Side chains at the interface of a minibinder and a DUF4440 protein

The target was a DUF4440 domain-containing protein from Colwelliaceae. The binding site lay mostly across its beta strands, where aromatic and aliphatic side chains sat among polar and charged ones.

The target sequence was: MKIIKSILVMTLLLNISMSFNLHAHKNDKNEAKIETKNPVIETEAGKAITQFHQALKAGDKVTARALLADDVLIFEGGGVEKSADEYAQHHMLSDMKYLAEINTEVLDYQIKVFGDIAYAMSSSKSTGKYRGKDINSEGMETMVLQKIDGKWKIVHIHWSN

The starting binder, a helical miniprotein of 67 residues, was: QKLAEQIYNIIKRMLEEAKKKPATKLDLIAAKSIHEFLGVRFKNSKDPKKREYYKKAKAAYDELIKQ

Co-folded model of the target and the binder:
């Protein structure tokens, strides 16, 4: 059992939707091209990722858990969760507490879809104060998604720095 | 089996695209993560077809990072 939770893992995440909200406001014109340099725009797999990030930011455990495959494999900092329930038990709660306090801006984002499988990559910057400490960090997220029974589910996440 | 094949095809496609235009740093980071995921799930699978997809994906990844 590697429940280690480590509170700092939270990192992470990822406000793709928040970032789009925060960023799209500044990029209403020509810089919207930068937001759309993603070659795959508005895919159903990408919507699942956005919904997952929104659920984490909102503290919505039910939605976040539902978007993960039961046997999702999550890597971060040398640690591994091997199921959605394992992530949801401790690590997800820590992520939600952190994301409620921190702003995260997506710096780059790509998703590629091939039939019933997709992968996405992004980088982001997190800023703000958490528990009295200034946060200013960058991270990367790699995801693999698979369409299972007609629904896109996340089967792998790697949060790296 | 379907997942293992699909992931192998992703890494193979990355390698083929890198022959036309060098892979970016972000592409290589993603490829490393995705190939490791395949290894954790399938390197020691009891299904020989899944192990074969892992071996092929690892070979493709090893070639990709030599660019």

The binder's first helix lay against target residues F114, I117, Y119 and Q146. Its second helix ran from the target's M121 and M140, past V144 and H156, to L73 and the loop residue D71. Every structure and outcome here was computed, and none was measured in a laboratory. Each mutant was made from the working design, meaning the best design so far, and compared with it.

The first mutant was L26F, in the second helix, where the leucine had rested against the target's M121. It came out about level in the prediction. The phenylalanine kept that contact and also reached the target's D108, so there seemed to be room for a ring but little reward for it. Leucine stayed.

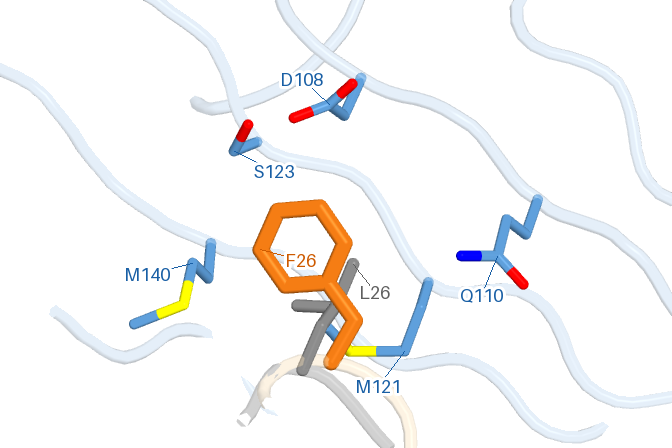
L26F is shown with target residues D108, M121 and M140, with the old side chain in gray, the new one in orange and the target's residues in blue. Only one of the repeated predictions is pictured each time, with dashes for its possible hydrogen bonds; only those that persist from model to model count as bonds in the text.

In the first helix, Q6I replaced a glutamine that touched the target's I117 and hydrogen-bonded to its Q146. The prediction put this mutant far behind. Isoleucine met the target's F114 and I117, but its side chain could form no hydrogen bond. Extra nonpolar contact was apparently a poor exchange for an amide beside a polar partner.

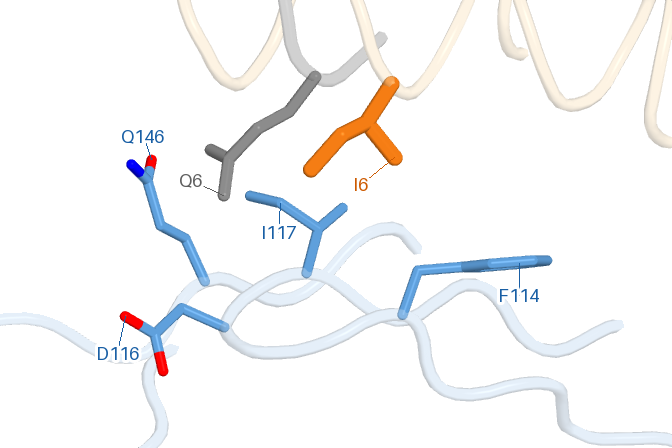
Q6I is shown with target residues F114, I117 and Q146.

L3V shortened a leucine near the start of that helix, which had leaned on the target's Q146. The mutant came out far behind. Valine still touched Q146, but the hydrogen bond from the binder's Q6 to that residue disappeared. A beta-branched side chain, less suited to a helix, may have unsettled this end of the interface.

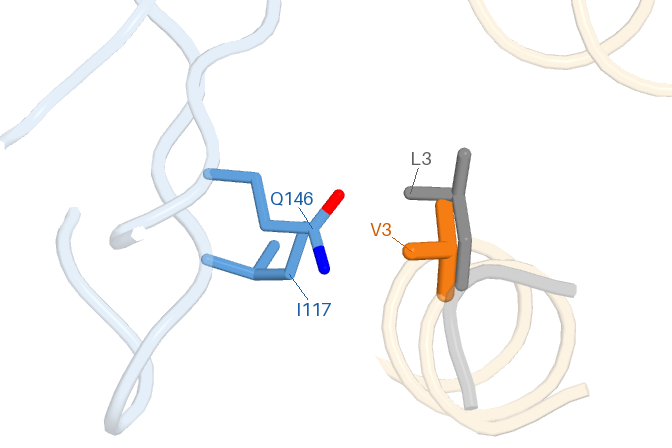
L3V is shown beside target residues I117 and Q146.

L3Y+F37Y changed both helices. The binder's L3 had touched the target's Q146, while F37 had sat against the target's L73, V155 and H156. This pair fell far behind in the prediction. Y3 kept its partner, Y37 lost V155, and the salt bridge between the binder's K2 and the target's D116 was gone. Added bulk may have shifted the binder, though this mutant alone could not say which edit was responsible.

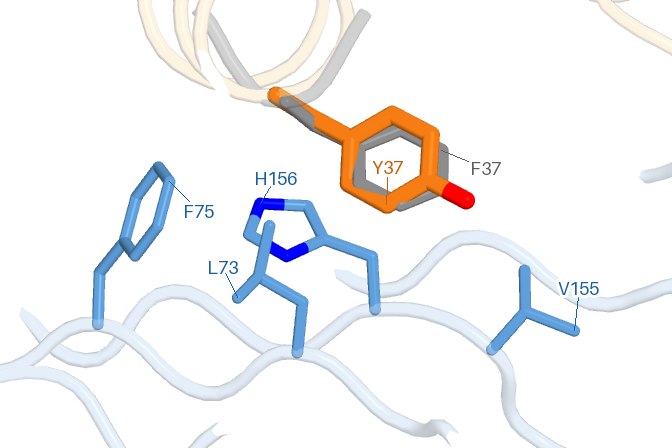
The F37Y edit of L3Y+F37Y is shown with target residues L73, V155 and H156.

S33Q lengthened a serine in the middle of the second helix, which touched the target's T142 and hydrogen-bonded to its H158. It came out behind. Glutamine touched both residues but moved its hydrogen bond to T142, and the binder's Q6 lost its bond to the target's Q146. The short serine probably suited the spacing between helix and sheet better.

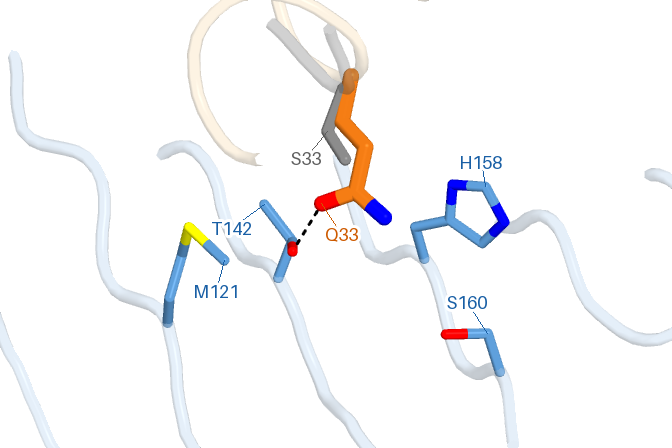
S33Q is shown with target residues T142 and H158, with the old binder laid onto the new pose.

F37H put a smaller, more polar ring where phenylalanine had met the target's L73, V155 and H156. The prediction placed it behind the working design. Histidine kept H156 but traded the others for the target's F75 and H158. Although neighboring binder residues gained contacts, V40 left the target's L73 and F75, and R41 lost its hydrogen bond to the target's D71 backbone. A larger, more hydrophobic ring seemed to seat this end of the helix better.

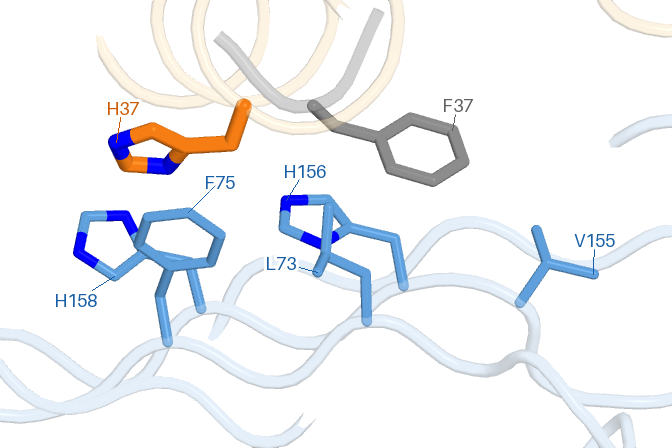
F37H is shown among target residues L73, F75, H156 and H158.

R41K exchanged one positive side chain for another late in the second helix. The arginine had formed a salt bridge with the target's D71 and hydrogen bonds to the backbone of D71 and V155. The prediction was essentially unchanged. Lysine gave up the backbone bonds, kept the salt bridge and touched the target's L73, suggesting that charge was the more important feature. Arginine was retained.

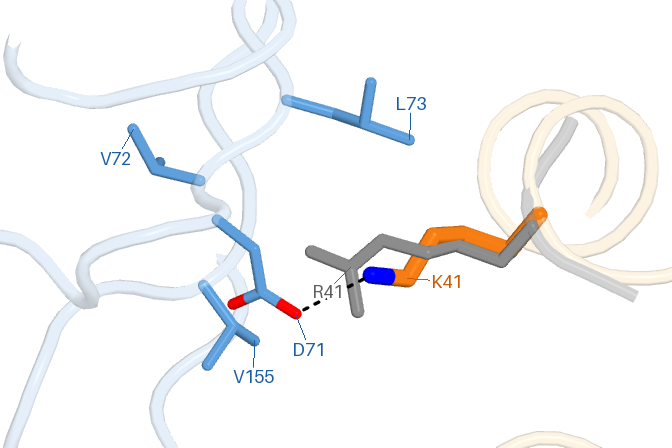
R41K is shown with target residues D71, L73 and V155.

I34Y placed an aromatic residue in the middle of the second helix, where isoleucine had nestled against the target's Y119 and V144. This mutant came out far behind. Tyrosine kept both contacts and added a hydrogen bond to the target's M143 backbone. Elsewhere the binder's S33 gained a bond to the target's H156, while Q6 lost its own to Q146. The contacts did not readily explain so large a drop, though the ring may have been too bulky for the space.

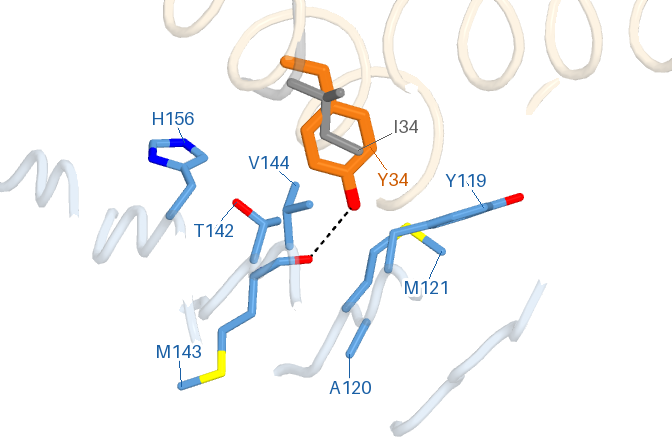
I34Y is shown with target residues Y119, M143 and V144.

F37Y was then made alone, adding a hydroxyl to the ring that lay against the target's L73, V155 and H156. It finished about even with the working design and was not kept. Tyrosine held the same partners, so the earlier double mutant's loss probably came from L3Y or from the combination. The binder's Q6 and R41 lost their hydrogen bonds to the target's Q146 and D71 backbone, respectively, which cautioned against blaming other losses on those bonds alone.

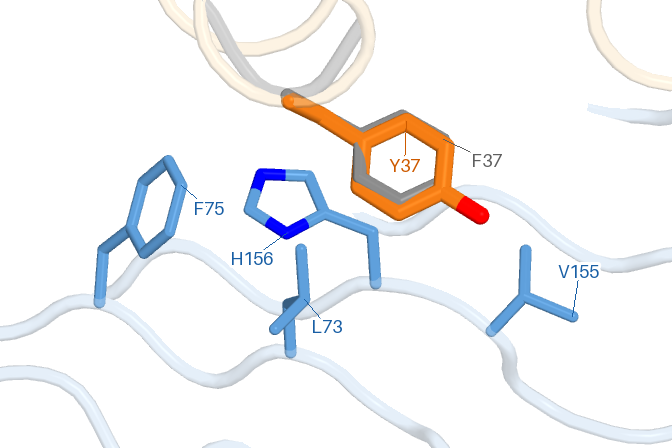
F37Y is shown with target residues L73, F75, V155 and H156.

R13D reversed a charge in the first helix, where arginine had lain against the target's F114. The mutant came out ahead in the prediction. Aspartate still touched F114 and formed a salt bridge with the target's K112. The binder's L26 also gained the target's S122 and M140, and F37 gained V144. The likely reason was that a negative side chain complemented a lysine that arginine would tend to repel. R13D entered the working design.

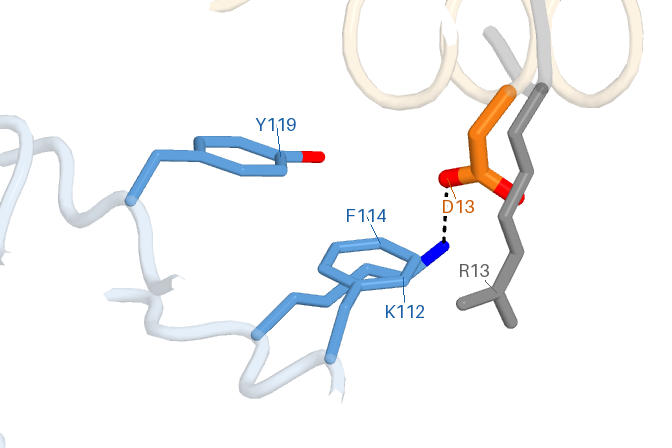
R13D is shown with target residues K112, F114 and Y119.

I10W+F37T enlarged one hydrophobic side chain and shrank another. In the first helix, I10 had fitted among the target's F114, I117 and Y119, while F37 had covered the target's L73, V144, V155 and H156. The pair landed far behind. The prediction could not place the binder reliably, so there were no new contacts to interpret. Crowding at position 10, the loss of the ring at 37, or both could have been responsible.

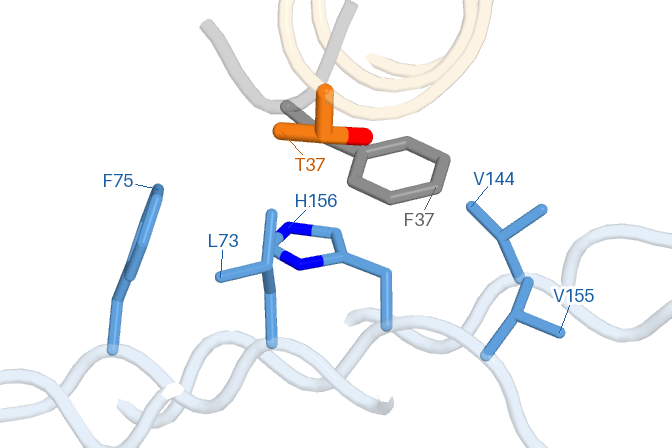
The F37T edit of I10W+F37T is shown with target residues L73, V144, V155 and H156.

I7V+K66A trimmed a first-helix isoleucine that touched the target's I117, along with a third-helix lysine that had no lasting contact with the target. The prediction put this mutant ahead. Neither new residue engaged the target consistently, and the binder's F37 lost the target's V144. The contacts therefore did not explain the gain, and neither edit could take the credit alone. Both were carried forward.

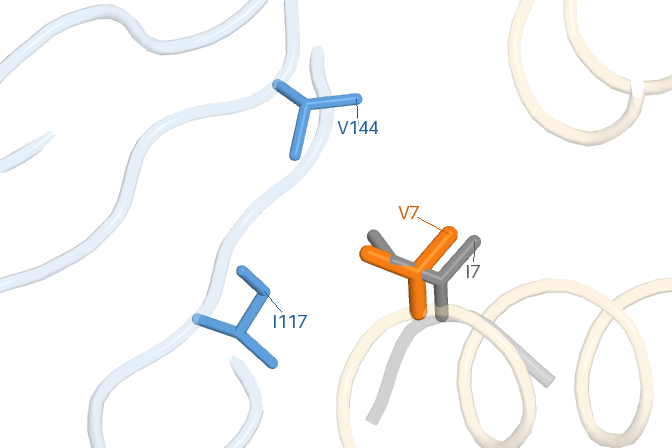
The I7V edit of I7V+K66A is shown with target residues I117 and V144.

D13M put a neutral side chain in place of the aspartate that paired with the target's K112 and touched its F114. It came out behind. Methionine preserved the F114 contact but not the salt bridge. Since arginine, methionine and aspartate had all touched F114, the negative charge seemed to be what set aspartate apart.

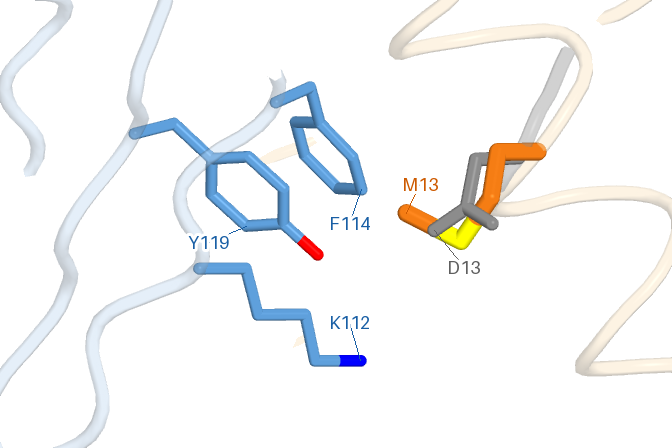
D13M is shown beside target residues K112, F114 and Y119.

A30H introduced a ring in the second helix, where alanine had sat against the target's M121. This mutant fell behind in the prediction. Histidine kept M121, reached the target's M140 and hydrogen-bonded to its T142. Other contacts appeared too, but the binder's L26 lost the target's D108 and M121, and I10 lost F114. The larger residue probably made its own contacts at the expense of the fit elsewhere.

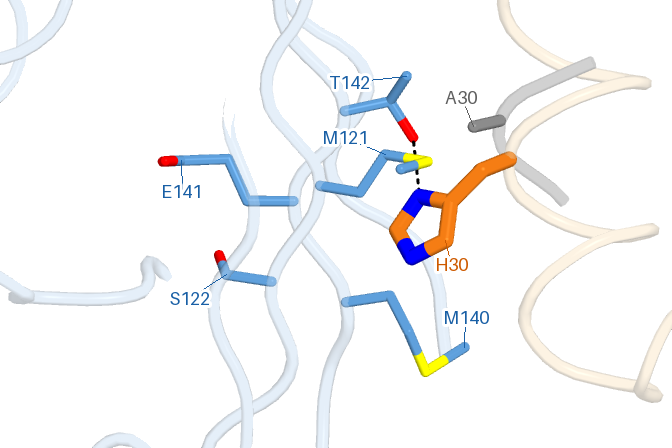
A30H is shown with target residues M121, M140 and T142.

One position earlier, I29Q replaced an isoleucine that touched the target's M140. The mutant came out ahead and became the working design. Glutamine stayed against M140 and extended to the target's S160, while the binder's F37 regained the target's V144. It plausibly suited a mixed surface, offering its methylene groups to the methionine and its polar tip to the serine.

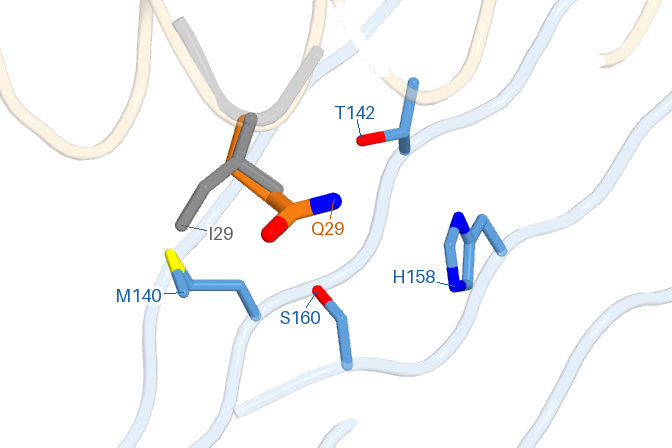
I29Q is shown with target residues M140, H158 and S160.

I10F put an aromatic ring where isoleucine had fitted among the target's F114, I117 and Y119. The prediction left it far behind. Phenylalanine kept Y119 but exchanged the others for the target's M121. The binder's backbone at Q6 and V7 now hydrogen-bonded to Y119, while Q6 lost its bond to the target's Q146 and D13 parted from K112 and F114. The ring appeared to have displaced the first helix, which was also consistent with the earlier mutant carrying tryptophan here.

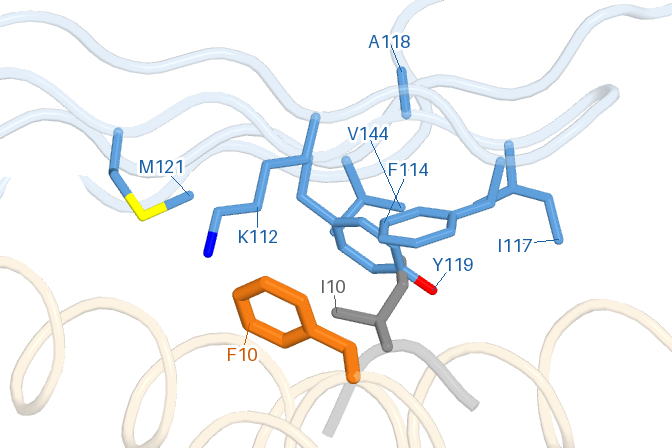
I10F is shown among target residues F114, I117, Y119 and M121.

R41K was made again in the updated working design, where arginine formed a salt bridge with the target's D71 and a hydrogen bond to its backbone. It came out about level. Lysine kept only the salt bridge, and the binder's F37 slipped from the target's V144. As before, either positive residue seemed adequate, and arginine stayed.

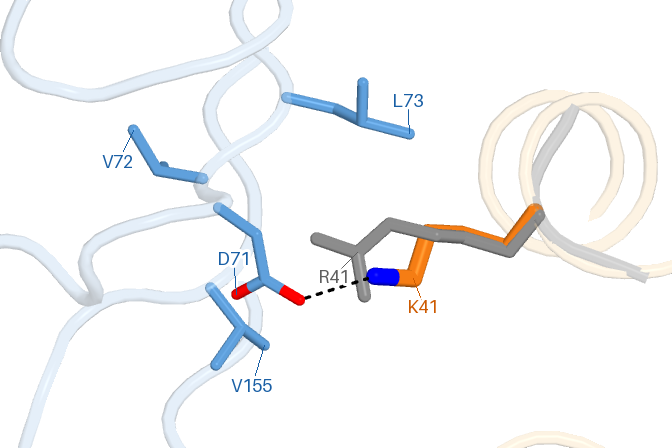
R41K is shown beside target residues D71, V72 and L73.

The best design overall carried I7V+R13D+I29Q+K66A. It came out far ahead of the start, with a confidently predicted interface in which the binder's D13 and E17 both paired with the target's K112.

Its sequence was: QKLAEQVYNIIKDMLEEAKKKPATKLDLQAAKSIHEFLGVRFKNSKDPKKREYYKKAKAAYDELIAQ

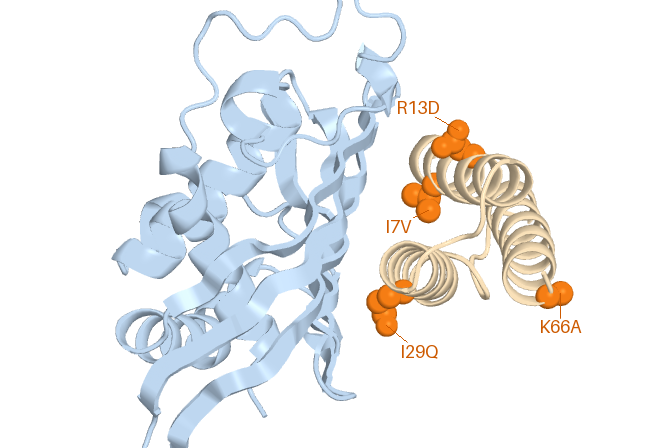
The whole final complex is shown with the target in pale blue, the binder in pale orange and the side chains that differ from the start as orange spheres.

Taken together, the predictions favored a hydrophobic center of closely matched size. That meant isoleucine at binder position 10 against the target's F114, I117 and Y119, and isoleucine at 34 against its Y119 and V144. Position 37 did best with phenylalanine or tyrosine against the target's L73, V155 and H156, and position 26 accepted leucine or phenylalanine. Small residues were preferred at 30 and 33, with alanine facing the target's M121 and serine bonding to its H158.

Around that center, the predictions favored leucine at binder position 3, glutamine at 6 and 29, a negative charge at 13 facing the target's K112, and either arginine or lysine at 41 facing its D71. They argued against aromatic bulk at 10 or 34, larger residues at 30 or 33, histidine at 37, valine at 3, and nonpolar replacements at 6 or 13. Several of those edits made new contacts and still came out behind, so an added contact appeared to help only when the rest of the binder kept its fit.